# Antibody mutations at a helical surface of an antibiotic biosynthesis monooxygenase

The surface covered by the binder, an antibody Fv, comprised helices and adjoining loops of an antibiotic biosynthesis monooxygenase from Actinomycetes. All complexes were computer models, and every binding outcome was a prediction from them, not a measurement.

Target sequence: MSVIMIAEVAGADATFIDAMRAAGVAEALATRPGFVSHISGAADSGYRVVEVWESREAHQDWVDKVVLPNMPPGAPAPTTEYIDLLMAVPEG

Starting design: VH: QVQLQQSGAELARPGASVKLSCKASGYTFTIHQIQWLKQRPGQGLEWIGAIQPGNGITKFTQKFKDKATLTADKSSTTAYMQLSSLASEDSAVYYCARWDLELNALDYWGQGTTLTVSS VL: QAVVTQESALTTSPGETVTLTCRSSTGAVISGYHVNWVQEKPDHLFTGLIGGTSNRIPGVPARFSGSLIGDKAALIITGAQTEDEAIYFCALRYGAYWVFGGGTKLTVL

Predicted structure:
């Protein structure tokens, strides 16, 4: 079942995305098996990410293999929540 | 099969510029960095810098910031390094190598391009 | 800037286990340095062996392994073969840039 993944890196700002893009994480995400969509931005509390994935396992594998090894030094562990995807517009 | 095919040997005069190429095949070009290295005779490897071909973002050591320019052409899946204001210390073999994000590895290397700068 | 140090030369015999080491001037080698091991054979033939400290690159023989031992990184060749005679470089990632060691010349005889 597809999931909505909501994550936050506490205290991170727009420079977080600069580090991830320089490492090539965004380009790798676009072709990752099980990836559907990504939006993210800087909130007052931290850098917030919303993604759609075909399964939570596909997102977990992505995090373990690519995201965590390429996090900026000293970045706090992101908080993560999964919600079942019931509706997307556009559907496809 | 992943391959990095580098351009042929170059002979240049001091003060000139040269553009070296690294043709990638066998994988999605835009998702892996291409890194560039220098090896002078009797010396080890020196990291020059890297480019992410998907977005064009580059990084360099301080030594090479004003010497090297890195570009990538997505349509030809080719990375380029231009070296400017050539001097004798630029005579070396230059390598491109692919960075695999999942393995955290410089997994595939080009065959090297020999540059000779002579007056 | 950081300096990466390797043995300049090691000698082993076919069938023996040999360990090459890689030290950082900044202190203990940590997994966040993403240690790489690369083999150079005659006429500038470079082949990646290990990345991410211990990840064997596909196609690399199983006798090659990588790990952290004490405060150093290690490349372990279990049952060295004559074709393993080569120069071996380690590389460490410090934030945005890489530093290579001077290389270890391994002789197998």

Numbering ran sequentially along each chain, and residues without a heavy-chain or light-chain label belong to the target. Each round mutated the incumbent, the best design so far.

## Round 1: heavy-chain Leu101→Ile

Heavy-chain Leu101→Ile, in CDR-H3, scored far above the starting design and became the incumbent. The starting Fv had no reliable placement on the target, whereas the new isoleucine nestled against Ala23, Gly24, Val25, Ala28 and Val66. Its β-branched shape may have suited this nonpolar patch better than leucine's.

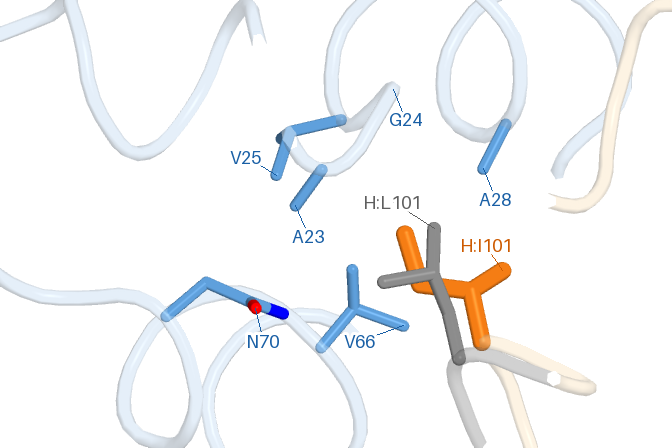
Heavy-chain Leu101→Ile near Ala23, Gly24, Val25, Ala28 and Val66, with the old side chain gray, the new one orange and target residues blue. In every panel, a dashed line is a polar contact in that particular model; the description keeps to bonds found in a majority of the models.

## Round 2: heavy-chain Gln33→Asn and Trp99→Arg

With heavy-chain Gln33→Asn and Trp99→Arg, the modelled interface improved, and both were kept. In CDR-H1, asparagine preserved glutamine's hydrogen bond to the Ala22 backbone. In CDR-H3, tryptophan's packing on Ala23 gave way to arginine hydrogen bonds with the Ala23 backbone and Asn70, while heavy-chain Ile31 lost contact with Thr31. The added polar bonds plausibly helped, but neither mutation was tested alone.

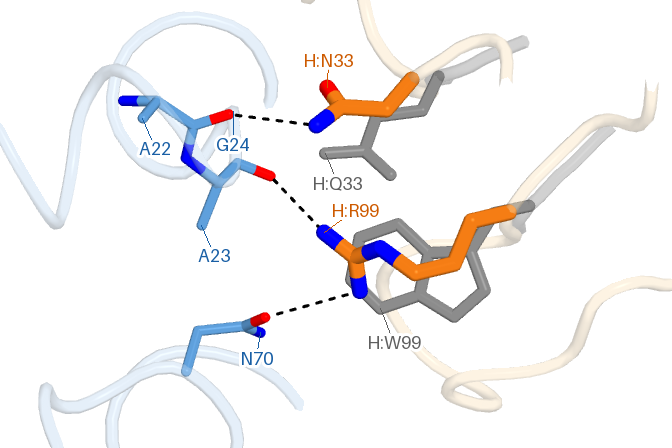
Heavy-chain Gln33→Asn and Trp99→Arg with Ala22, Ala23 and Asn70.

## Round 3: heavy-chain Asn104→Gln and Asp107→Glu

The CDR-H3 pair, heavy-chain Asn104→Gln and Asp107→Glu, ranked better and was carried forward. Asparagine had only grazed Pro69 and Asn70; the longer glutamine lay against Pro69 and hydrogen-bonded to Asn70. Neither acid at heavy-chain 107 engaged the target steadily, and heavy-chain Ile101 lost its Ala28 contact. Extra reach was a likely explanation, although the mutations were not separated.

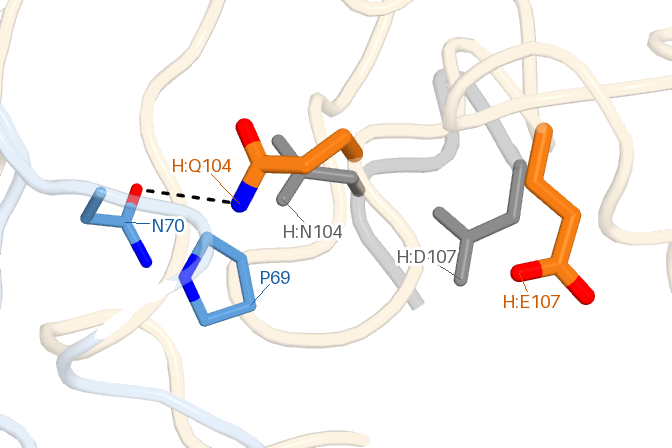
Heavy-chain Asn104→Gln and Asp107→Glu with Pro69 and Asn70.

## Round 4: heavy-chain Ile57→Val and Ile101→Pro

Heavy-chain Ile57→Val and Ile101→Pro scored far below the incumbent and were discarded. No dependable complex emerged. The CDR-H2 isoleucine had covered Arg21 and Ala22, while heavy-chain Ile101 had contacted Gly24, Val25 and Val66 and hydrogen-bonded through its backbone to Asn70. Valine is shorter, and proline restricts the backbone and lacks an amide hydrogen, so either could have contributed.

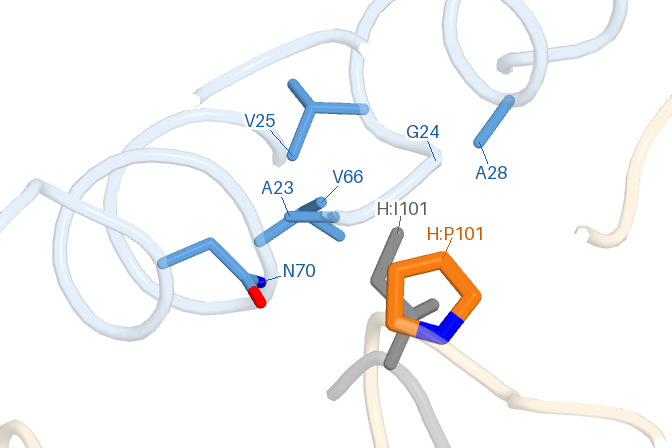
Heavy-chain Ile101→Pro with Gly24, Val25, Val66 and Asn70.

## Round 5: heavy-chain Asn55→Glu

Heavy-chain Asn55→Glu, in CDR-H2, was predicted to be neutral and was not adopted. A hydrogen bond to the Arg21 backbone was exchanged for a salt bridge with Arg21 and packing against Arg21 and Glu27. The lost bond and the like charge of Glu27 may have offset those gains.

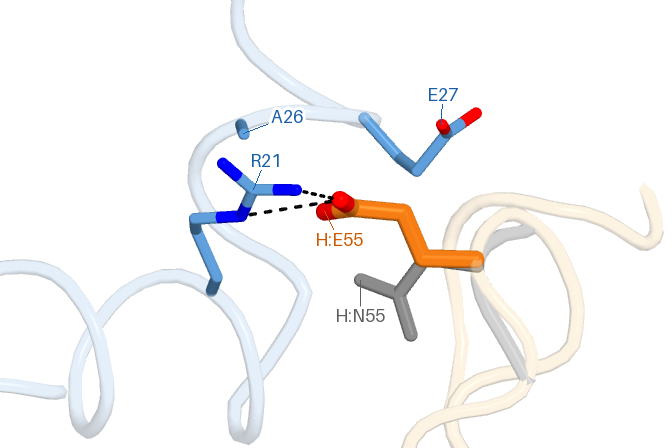
Heavy-chain Asn55→Glu with Arg21 and Glu27.

## Round 6: light-chain His34→Leu

The modelled interaction got weaker with light-chain His34→Leu, in CDR-L1, so the incumbent stood. Histidine had rested on Pro69 and hydrogen-bonded to its backbone. Leucine, which has no polar side-chain group, only brushed that residue, although this loss need not have caused the decline.

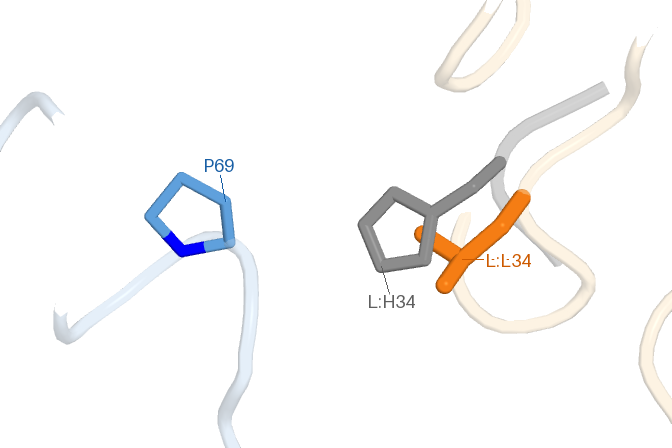
Light-chain His34→Leu with Pro69.

## Round 7: heavy-chain Asn55→Leu and light-chain Gly95→Ser

Together, heavy-chain Asn55→Leu and light-chain Gly95→Ser ranked worse and were dropped. Leucine lay against Arg21 and Glu27 but could not reproduce asparagine's bond to the Arg21 backbone. In CDR-L3, serine skimmed Pro73 as glycine had. The lost bond was the visible cost, though serine could have shared responsibility.

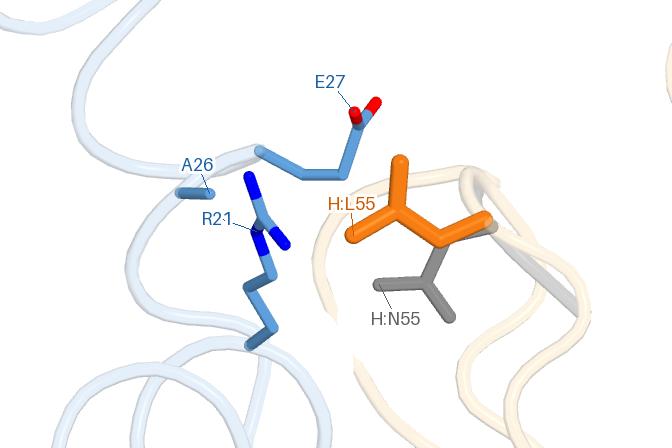
Heavy-chain Asn55→Leu with Arg21 and Glu27.

## Round 8: heavy-chain Arg99→Pro

Heavy-chain Arg99→Pro was predicted to be strongly deleterious and was rejected. The Fv no longer settled reliably on the target. Arginine had linked the Ala23 backbone to Asn70, and proline presumably lacked the reach and donor groups to replace it.

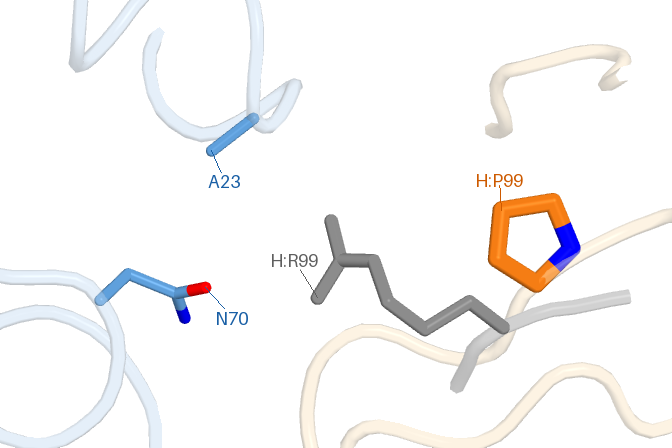
Heavy-chain Arg99→Pro with Ala23 and Asn70.

## Round 9: heavy-chain Gln52→Leu

The modelled interface deteriorated sharply with heavy-chain Gln52→Leu, in CDR-H2, and glutamine was retained. Both side chains packed against Gly24 and Glu27, and heavy-chain Ile31 even gained contact with Glu27. The contacts did not explain the decline, though a polar amide may be better suited to lie beside an acid.

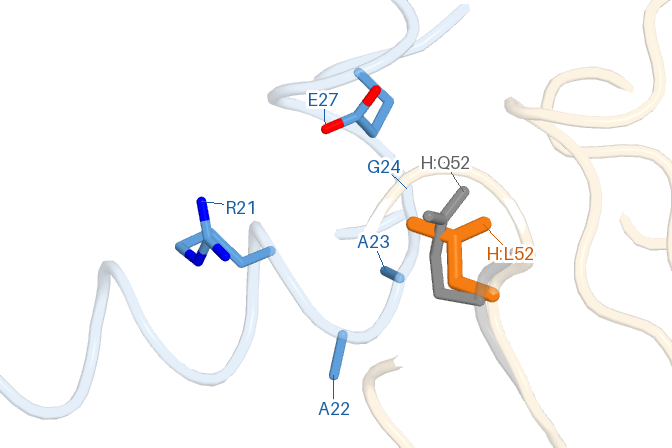
Heavy-chain Gln52→Leu with Gly24 and Glu27.

## Round 10: heavy-chain Asn55→Gln and Glu102→Trp

Combining heavy-chain Asn55→Gln with Glu102→Trp ranked far worse, leaving the incumbent in place. The variant's placement was uncertain. Asparagine had bonded to the Arg21 backbone, and the CDR-H3 glutamate had formed a salt bridge with Arg32 while lying against Lys65 and Val66. Bulky, uncharged tryptophan may have suited those basic neighbours poorly, but the lengthened amide could also have mattered.

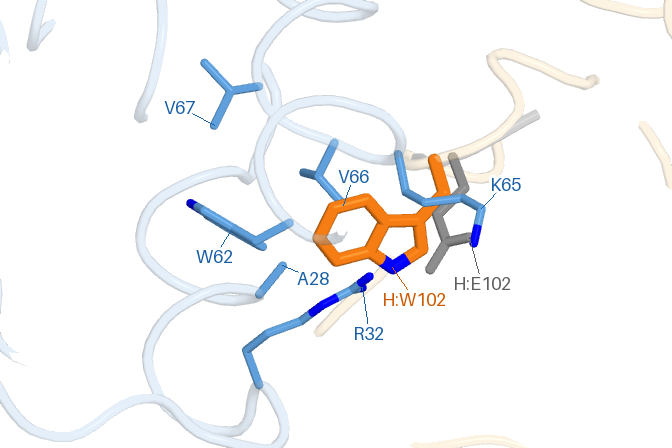
Heavy-chain Glu102→Trp, laid onto the earlier design's pose, with Arg32, Lys65 and Val66.

## Round 11: heavy-chain Arg99→Tyr

Heavy-chain Arg99→Tyr scored far below the incumbent and was set aside. It yielded no trustworthy binding orientation. A rigid ring with a hydroxyl probably could not bridge the Ala23 backbone and Asn70 as arginine's flexible chain and guanidinium group had.

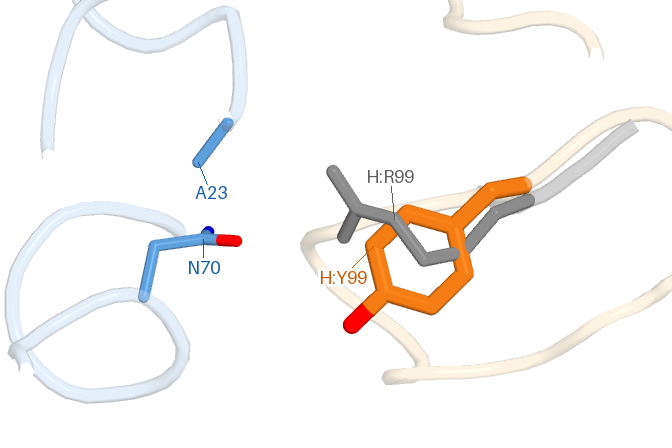
Heavy-chain Arg99→Tyr, laid onto the earlier design's pose, with Ala23 and Asn70.

## Round 12: heavy-chain Asn55→Val

With heavy-chain Asn55→Val, the modelled interaction got much weaker, and the mutation was not kept. Valine contacted Arg21 without the backbone hydrogen bond, and heavy-chain Gln52 lost its packing on Glu27. Unlike glutamate, valine offered no salt bridge as possible compensation.

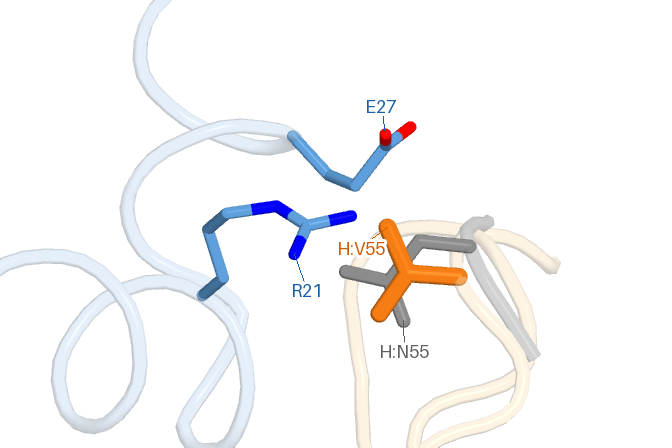
Heavy-chain Asn55→Val with Arg21 and Glu27.

## Round 13: light-chain His34→Val

Light-chain His34→Val was predicted to be beneficial and gave a new incumbent. Valine gave up histidine's packing and hydrogen bond at Pro69 and made no lasting target contact. Those interactions therefore appeared dispensable, and their loss alone could not account for leucine's result. The contacts left the gain unexplained; an indirect effect on neighbouring loops was possible.

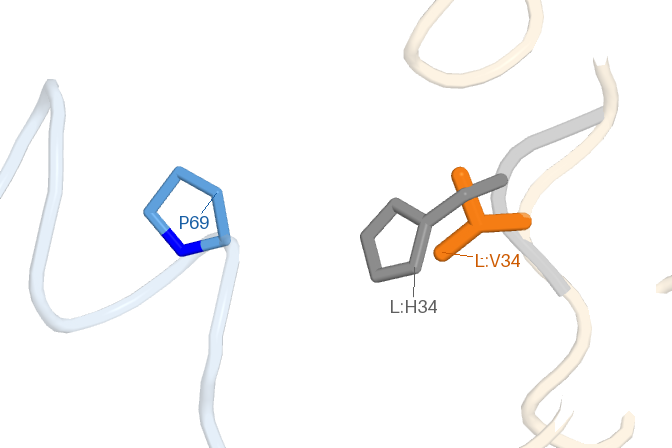
Light-chain His34→Val with Pro69.

## Round 14: heavy-chain Asn55→Glu

Heavy-chain Asn55→Glu, now alongside light-chain Val34, ranked far worse and was rejected. In this incumbent, asparagine packed against Glu27 and hydrogen-bonded to it as well as to the Arg21 backbone. Glutamate again paired with Arg21, but its contact with Glu27 brought like charges together. The previously neutral exchange probably cost more because asparagine now contributed more.

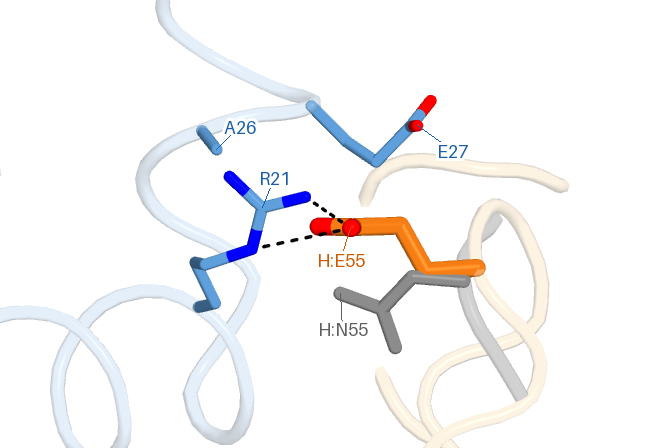
Heavy-chain Asn55→Glu with Arg21 and Glu27.

## Round 15: heavy-chain Ile31→Leu and Lys59→Trp

Heavy-chain Ile31→Leu and Lys59→Trp were jointly predicted to be highly deleterious, and neither was retained. In CDR-H1, isoleucine's packing on Ala28 became glancing contact with Glu27, Ala28 and Thr31. In CDR-H2, tryptophan settled against Ala22, which lysine had scarcely reached. Looser packing, added bulk or the lost charge could each have been responsible.

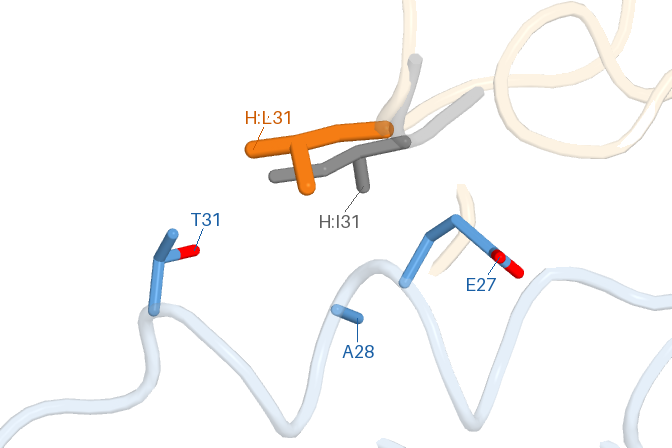
Heavy-chain Ile31→Leu with Glu27, Ala28 and Thr31.

## Round 16: light-chain Gly32→Tyr

Light-chain Gly32→Tyr, in CDR-L1, scored about level with the incumbent and was not adopted. Glycine had made only marginal contact with Pro73, and tyrosine found no consistent partner, suggesting a peripheral position.

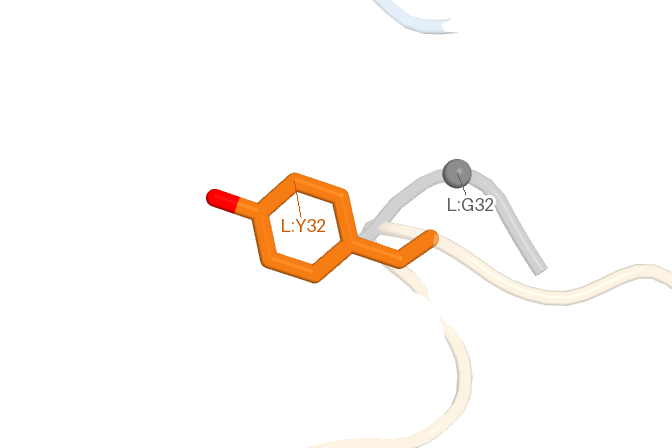
Light-chain Gly32→Tyr, with no target residue near enough to be drawn.

## Round 17: heavy-chain Glu102→Val and Gln104→His

Under heavy-chain Glu102→Val and Gln104→His, the modelled interface deteriorated severely, and both were discarded. No credible complex remained. Valine could not replace glutamate's salt bridge with Arg32 beside Lys65 and Val66, and histidine may not have matched glutamine's fit against Pro69 and Asn70. Their separate effects were unresolved.

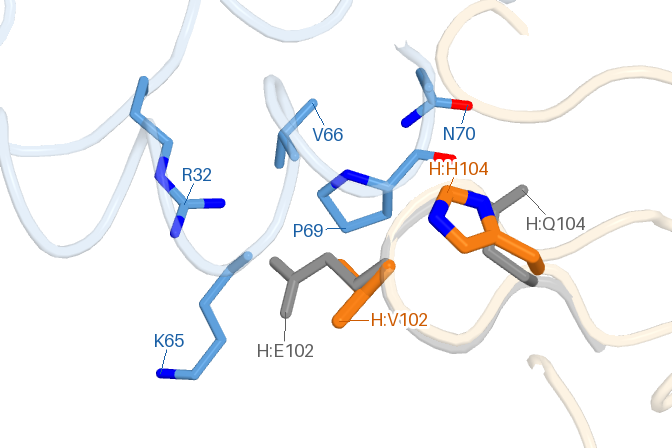
Heavy-chain Glu102→Val and Gln104→His, laid onto the earlier design's pose, with Arg32, Lys65, Val66, Pro69 and Asn70.

## The final design

The round 13 incumbent was the best overall, ranking far better than the start with a confidently modelled interface. It carried heavy-chain Gln33→Asn, Trp99→Arg, Leu101→Ile, Asn104→Gln and Asp107→Glu, plus light-chain His34→Val.

Final design: VH: QVQLQQSGAELARPGASVKLSCKASGYTFTIHNIQWLKQRPGQGLEWIGAIQPGNGITKFTQKFKDKATLTADKSSTTAYMQLSSLASEDSAVYYCARRDIELQALEYWGQGTTLTVSS VL: QAVVTQESALTTSPGETVTLTCRSSTGAVISGYVVNWVQEKPDHLFTGLIGGTSNRIPGVPARFSGSLIGDKAALIITGAQTEDEAIYFCALRYGAYWVFGGGTKLTVL

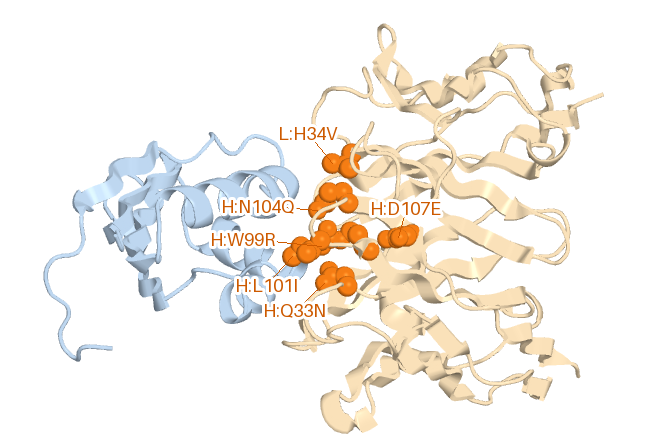
The final complex, with the target pale blue, the binder pale orange and side chains differing from the start as orange spheres.

## What the predictions favored

The predictions favored a CDR-H3 combining compact nonpolar packing with long polar side chains. Heavy-chain Ile101 covered Gly24, Val25 and Val66, and its backbone joined heavy-chain Arg99 and Gln104 in hydrogen-bonding to Asn70. Acidic heavy-chain Glu102 complemented Arg32, although it was only replaced in paired mutations.

Along Arg21 to Ala28, the favored design placed amides at heavy-chain 33, 52 and 55 and isoleucines at heavy-chain 31 and 57. Hydrogen bonds to the target backbone recurred, from heavy-chain Asn55 to Arg21, Asn33 to Ala22 and Arg99 to Ala23. Light-chain Arg93 likewise bonded to the Pro69 backbone, light-chain Tyr94 covered Pro73, and valine was preferred at light-chain 34 without engaging the target.

The predictions argued against proline or tyrosine at heavy-chain 99, leucine at heavy-chain 52 or light-chain 34, and aliphatic residues at heavy-chain 55. An acid at that last position, beside Glu27, was neutral at best despite its salt bridge.